Mutating a minibinder against a DUF664 protein

The starting design was an 86-residue minibinder that set two helices and their connecting loop against a DUF664 domain-containing protein from Actinomycetota. All structures and binding changes described here were computer predictions, with nothing measured at the bench.

The target, possibly one domain of a larger protein: MTITLDDFEVFCRRSFDGVLAVVDRLGDELINQHPPHTGGSTPYALVTHILGACEWWVGHMVAGDESHRVRSDEFAASGSVAELHAAIADWLAQLTDRRPVLAAATELTEIPKTQIPLAGEWTVGAALIHAYEELAQHLGHLEVTADLLLANR

The starting binder: MTEKELKKKLKLHLDFYKVFGPGDSVERLYRISFKEFLAEFYRSAGDKASKETLDYADQVQELLDNNEPLDEELIEKFYEQFKKED

In silico complex, binder last:
């Protein structure tokens, strides 16, 4: 039994639906505020980071697209709920468009060490699972951040 | 490992750190990779590298050894100094 690209896409889309639900609850008023008592990232920044991580692992590492990602810019980002909806919709459209390239990449078993400075063996499948790991972990992070902001308003 | 390969691997670590930074879920695996790089750097280039390059490498090694947060600016200074050496 194996995990499929359909499984990967289904779980990514369900998690992004969760992200959108959270940012909709917060609204433009709260999405650029830091949670009280923690000094943690704003919801906008967390979503920007989620998209950056997904693009790096799926788009760059697996699909081979060029990356200009700067992580620190993600945590300084701000904007509107509408902008986050547009960014998520755009990334999901690119995921769909990438399906043929991702399918071809799953024939590869390892990511060369000349491309990835991480201990352990990294396969294409591991990179895809890790992209989902980032998405799901930070959705949970976002949900807690939202609870703190809503309690403190 | 040749100096060219070491510079390329150091660049890879710098560029990747810009992608994830401290607190990321893969940070432990990255730190292990950097420790392995430093071991190879000292073995292959330790006698040839400038005092400035060795000082930056020592600072990174100390952060890794003490489980302190890595510093992107320090990693960049290490790379920029080492890059311009033979």

Both binder helices leaned on a largely nonpolar target loop running from T114 to W122. The first supplied L12, H13 and F16, with F16 also reaching the target's W56 and W57, while the second supplied V26, L29, Y30, I32 and S33. Between them, the binder's loop faced more polar ground around the target's R71 and E134. Each variant was made from the best design so far, the incumbent, and compared with it.

K18→W, in the binder's first helix, was predicted to be severely damaging. The lysine had formed a backbone-to-backbone hydrogen bond with the target's R71, and with tryptophan the binder could not be placed reliably. Tryptophan offers the same backbone groups, so that contact alone did not explain the loss.

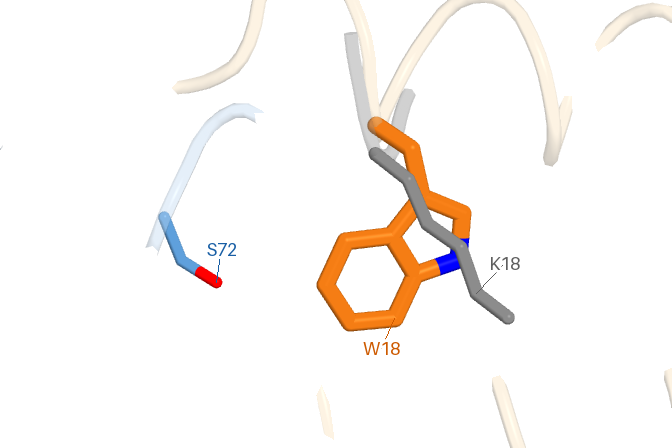
K18→W near the target's S72, with the old side chain in gray, the new one in orange and the target in blue. The close-ups each come from a single predicted structure, whose polar contacts are dashed; the text goes by what most predictions agree on, which may be fewer bonds.

With H13→M, the binder was predicted to bind far more weakly. The histidine, also in the first helix, had rested against the target's P117, whereas the variant gave no trustworthy binding arrangement. A flat ring may suit the face of a proline better than a flexible chain does.

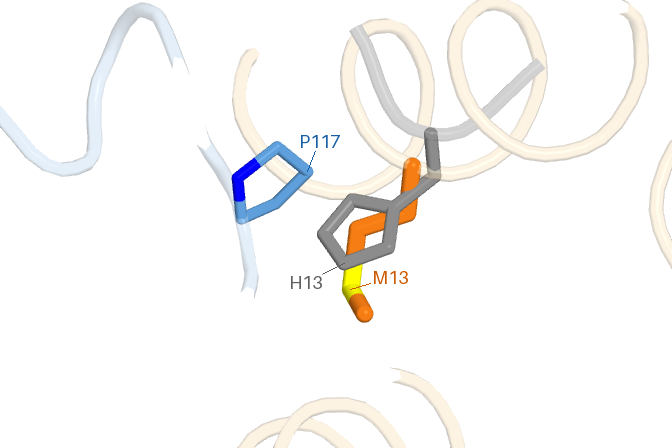
H13→M beside the target's P117.

V19→E was predicted to be tolerated, with no real change. At the end of the first helix, valine had touched the target's W56 and R69 and hydrogen-bonded to R69 through its backbone. Glutamate lost the R69 contacts but stayed against W56 and hydrogen-bonded to it, perhaps an even trade. The mutation was not kept.

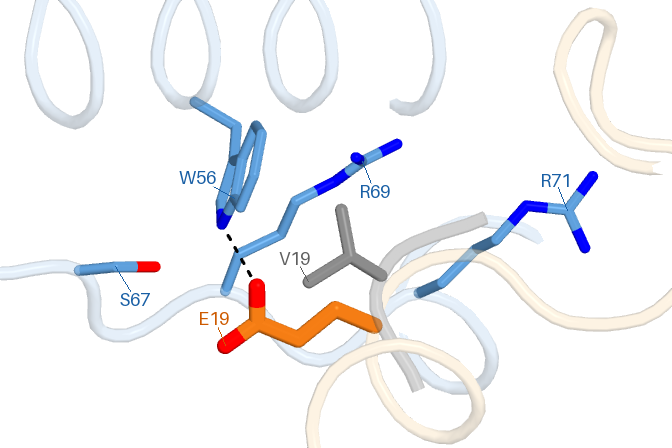
V19→E among the target's W56, S67, R69 and R71.

In the second helix, L29→Q was predicted to be neutral, leaving the incumbent in place. Glutamine gave up leucine's contact with the target's W122 but still lay against L118 and A119, with the backbone hydrogen bond to A119 intact. This suggested that the position did not need a hydrophobic side chain.

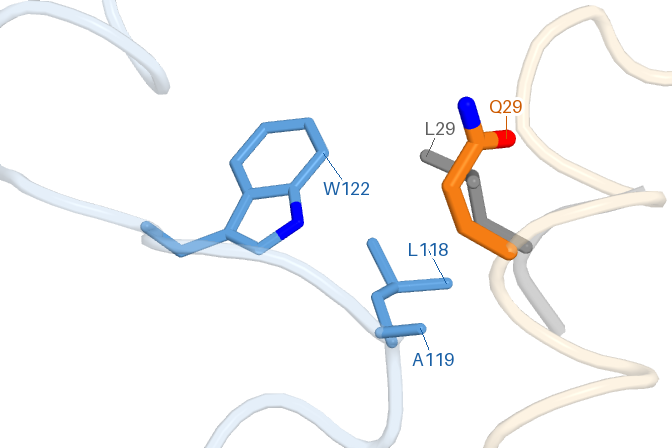
L29→Q with the target's L118, A119 and W122.

Together, V26→S and L29→Y were predicted to be tolerated, without a gain, and neither was carried forward. Valine had nestled against the target's L118, W122 and H130, of which the smaller serine reached only L118. Tyrosine, like glutamine before it, lost the target's W122 while preserving the L118 and A119 contacts, backbone bond included.

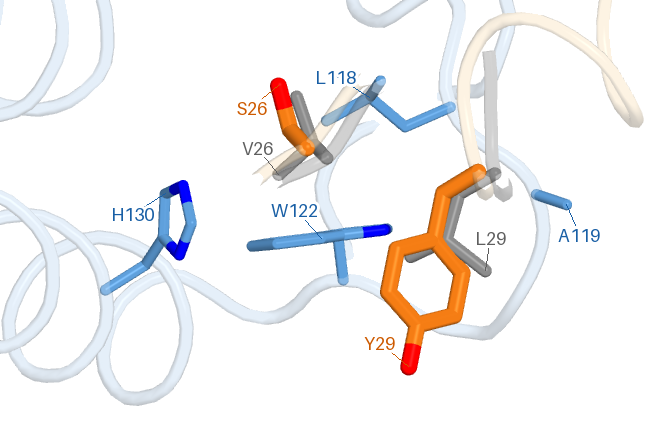
V26→S and L29→Y facing the target's L118, A119, W122 and H130.

The V26→W variant was predicted to bind more weakly. Tryptophan retained valine's target neighbours, L118, W122 and H130, and even added a hydrogen bond to H130. The contacts showed no obvious fault, though fitting so large a ring may have cost more than the bond returned.

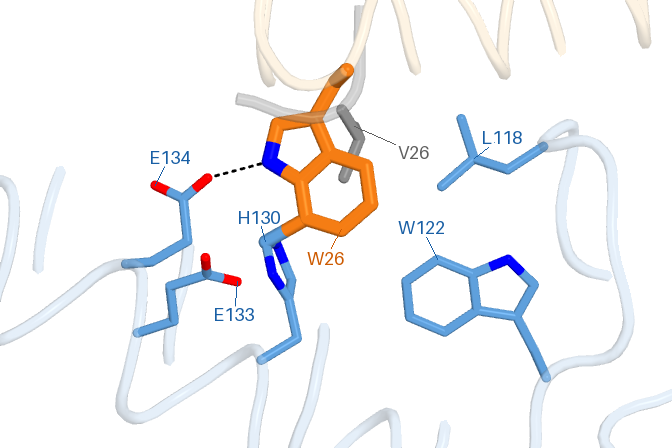
V26→W amid the target's L118, W122, H130, E133 and E134.

Pairing K9→M with L29→D was predicted to be advantageous, and this variant became the incumbent. The lysine, in the first helix, had made no lasting contact, while methionine grazed the target's K113 and T114. Aspartate lost leucine's contact with the target's W122 but kept L118, A119 and the backbone bond. Removing a positive charge near the target's K113 might have helped, but neither mutation was tested alone, so the credit belonged to the pair.

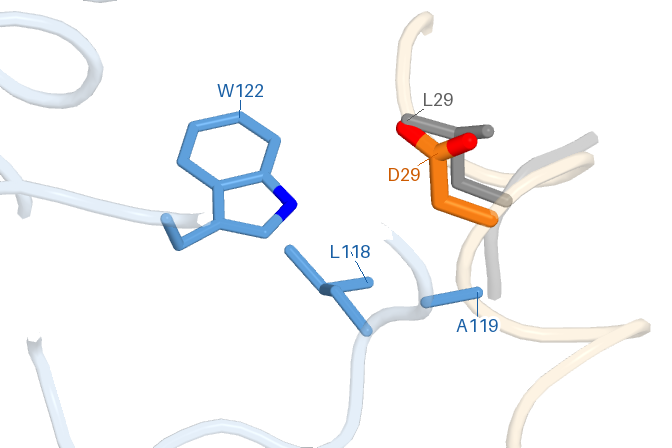
L29→D next to the target's L118, A119 and W122.

V26→M was predicted to be highly damaging. Where valine had fitted against the target's L118, W122 and H130, methionine left the binder without a dependable placement. Both are hydrophobic, so shape probably mattered more here than greasiness.

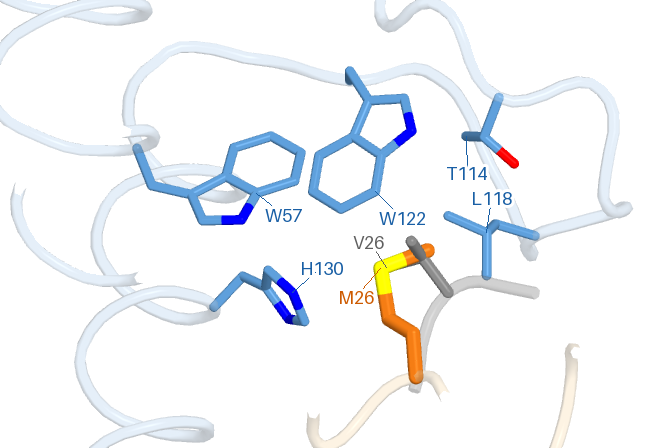
V26→M with the target's W57, T114, L118, W122 and H130.

Much weaker binding was predicted for L12→F. In the incumbent, this first-helix leucine lay along the target's T114, Q115 and P117. Phenylalanine kept these and added I116, which the binder's F16 now reached too, but the binder's S33 no longer pressed against the target's P117. The larger ring may have shifted how the target loop sat across the helices, despite the extra contacts.

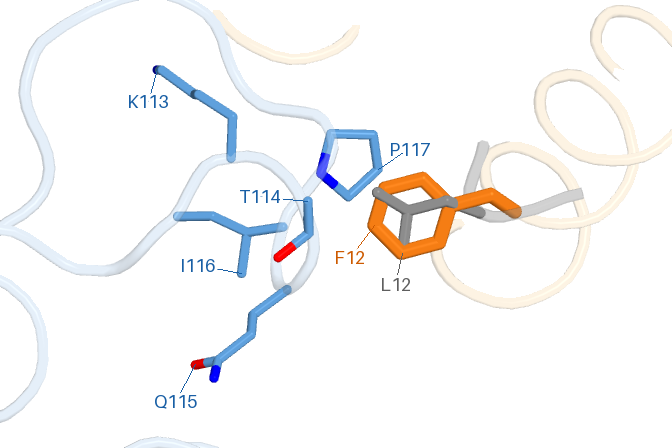
L12→F along the target's K113 to P117.

G21→D, in the binder's loop, gave a variant predicted to bind more tightly, and it took over as incumbent. Glycine had only brushed the target's R71. Aspartate lay against that arginine, formed a salt bridge with it and hydrogen-bonded to the target's H49. Nearby, the binder's S25 gained a hydrogen bond to the target's E133, while the binder's F20 lost its contacts with the target's W56 and W57 and its backbone bond to R71. The new polar interactions apparently outweighed both those losses and the nearby negative charge of the target's E134.

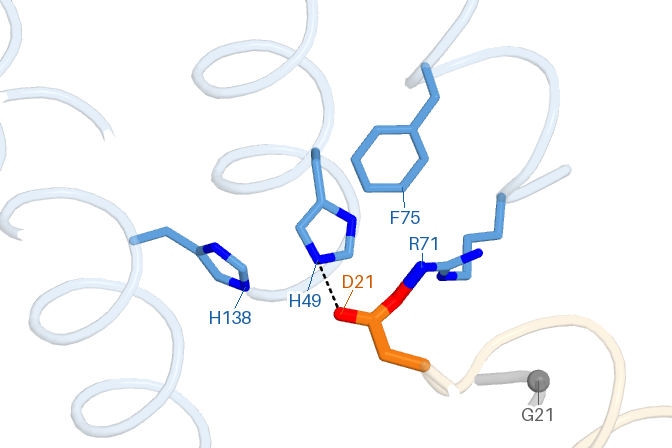
G21→D with the target's H49, R71, F75 and H138, the old binder overlaid on the new pose.

The double mutation M9→Y and L12→Y was predicted to be very damaging. Y9 sat against the target's T114, which methionine had merely skimmed, but Y12 kept only T114 from leucine's spread across T114 to P117. The binder's V26 also lost touch with the target's H130. This fitted the earlier trouble with a ring at position 12, although the pair could not separate the two effects.

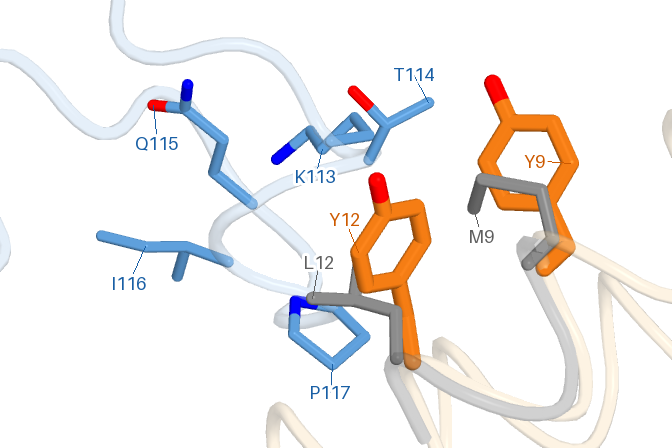
M9→Y and L12→Y beside the target's K113 to P117.

A variant carrying V19→Y and S25→Y was predicted to bind far more weakly. Valine had touched the target's W56 and made a backbone bond to R69, and serine had hydrogen-bonded to the target's E133. With the tyrosines, no reliable complex emerged. Either ring, or both, may have been too bulky.

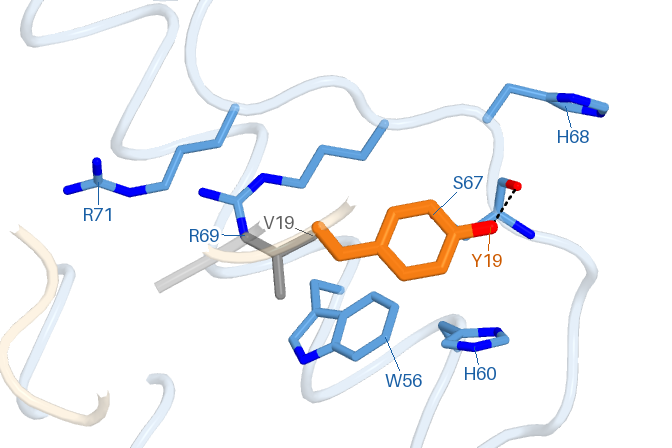
V19→Y among the target's W56, H60, S67, H68, R69 and R71.

F20→M was predicted to be advantageous and joined the incumbent. Both the old and new loop residues made only glancing contact with the target's R71, and the binder's V19 lost its backbone bond to the target's R69. Nothing in these contacts accounted for the gain.

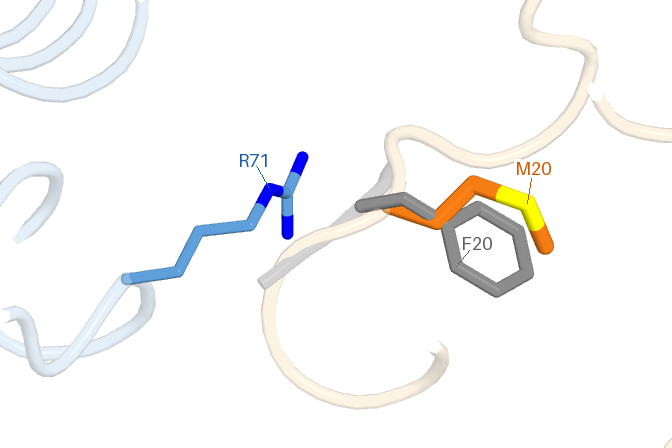
F20→M near the target's R71.

On its own, L12→Y was predicted to be severely damaging. Tyrosine hydrogen-bonded to the backbone of the target's T114 and stayed against T114 and Q115, but surrendered leucine's nonpolar contacts with I116 and P117. Since phenylalanine had fared badly while reaching both, the likelier common problem was a rigid ring in a space suited to leucine.

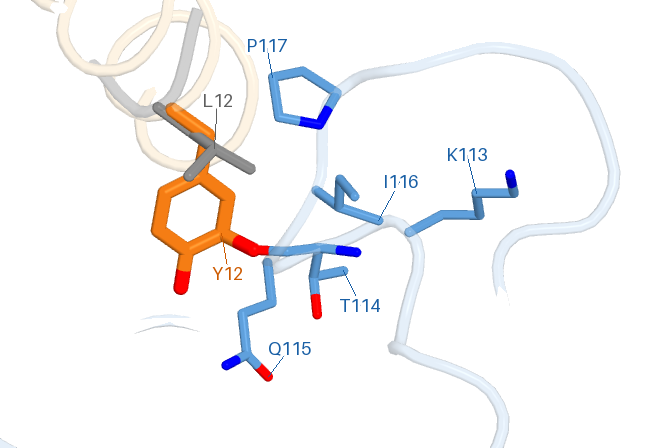
L12→Y alongside the target's K113 to P117.

Y30→F was predicted to be tolerated, with binding about level, and the incumbent stood. Either ring at this second-helix position lay against the target's P117 and L118, although in the variant the binder's L12 slipped away from the target's I116. The hydroxyl seemed dispensable.

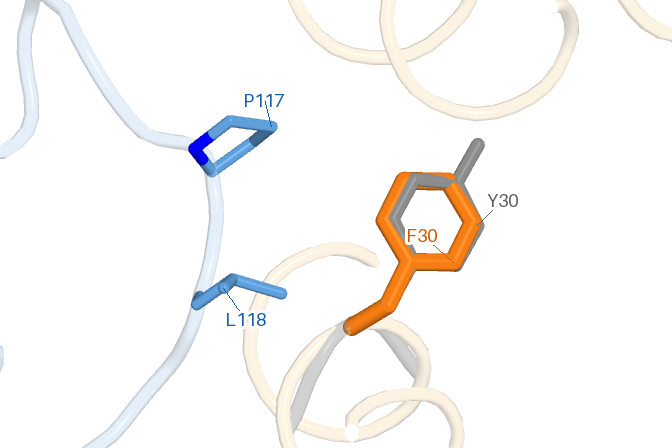
Y30→F against the target's P117 and L118.

With V26→Q, the binder was predicted to bind much more weakly. Glutamine held the target's L118 but lost W122 and H130. In the binder's loop, D21 and S25 also lost their hydrogen bonds to the target's H49 and E133, respectively. A longer side chain at the start of the second helix may have unsettled the loop beside it.

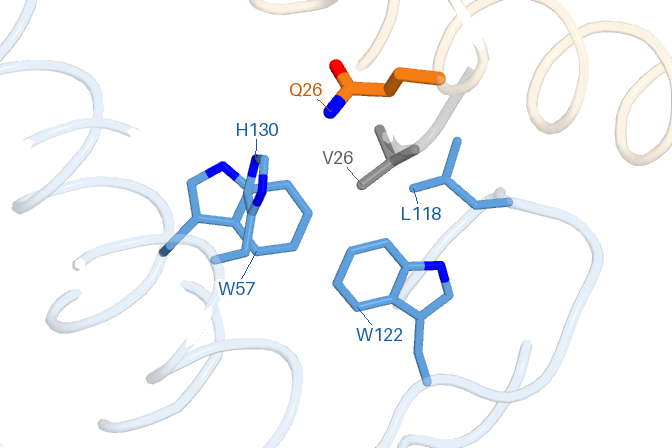
V26→Q with the target's W57, L118, W122 and H130.

Combining D21→N with V26→A was predicted to be strongly damaging. Asparagine kept aspartate's hydrogen bonds to the target's H49 and H138 and made others to R71 and E134, but, being neutral, forfeited the R71 salt bridge. Alanine retained the target's L118 and W122 and lost H130, to which the binder's D24 and S25 now hydrogen-bonded. The binder's M9 also came away from the target's T114. The missing charge was a plausible cause, especially as a small serine had been tolerated at 26 in another pair, but neither mutation was isolated.

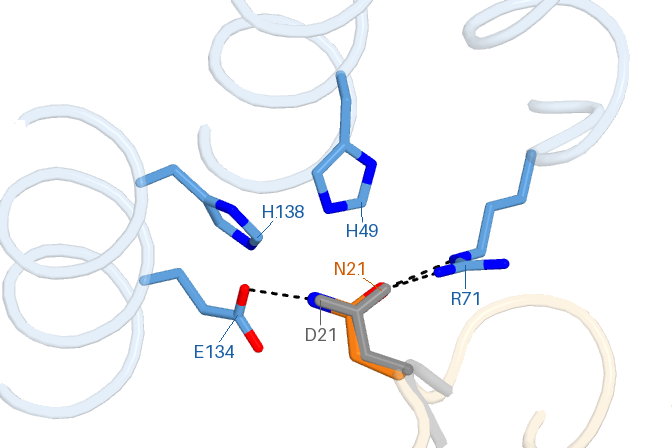
D21→N among the target's H49, R71, E134 and H138.

The best design overall carried K9→M, F20→M, G21→D and L29→D. It was predicted to bind far more tightly than the starting design, through a confidently modelled interface.

Its sequence: MTEKELKKMLKLHLDFYKVMDPGDSVERDYRISFKEFLAEFYRSAGDKASKETLDYADQVQELLDNNEPLDEELIEKFYEQFKKED

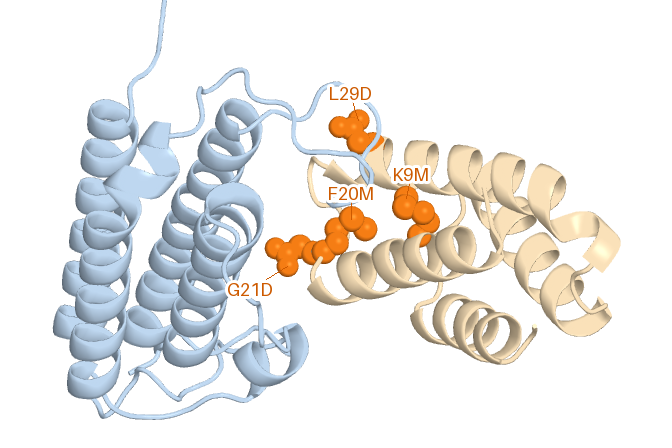
The whole final complex, with the target in pale blue, the binder in pale orange and the side chains that differ from the start as orange spheres.

The predictions favored a close, mostly nonpolar fit around the target's P117 and L118. On the binder, that meant leucine at 12, histidine at 13, an aromatic ring at 30 and a compact residue such as valine at 26. The binder's F16, I32 and S33 lined the same target loop, with S33 hydrogen-bonded to the P117 backbone, though none was varied. Binder position 29 was permissive, keeping its backbone bond to the target's A119 with every side chain tried, and in the final model its aspartate also hydrogen-bonded to the target's W122.

At the target's polar patch, the predictions favored an aspartate at binder position 21, paired with the target's R71 and hydrogen-bonded to H49 and H138. They also favored methionine at 20, for unclear reasons, and methionine at 9 in combination with D29. They disfavored aromatic rings at 12, methionine at 13, tryptophan at 18, tyrosines at 19 and 25 together, and long or bulky side chains at 26, even where the substitute added a contact.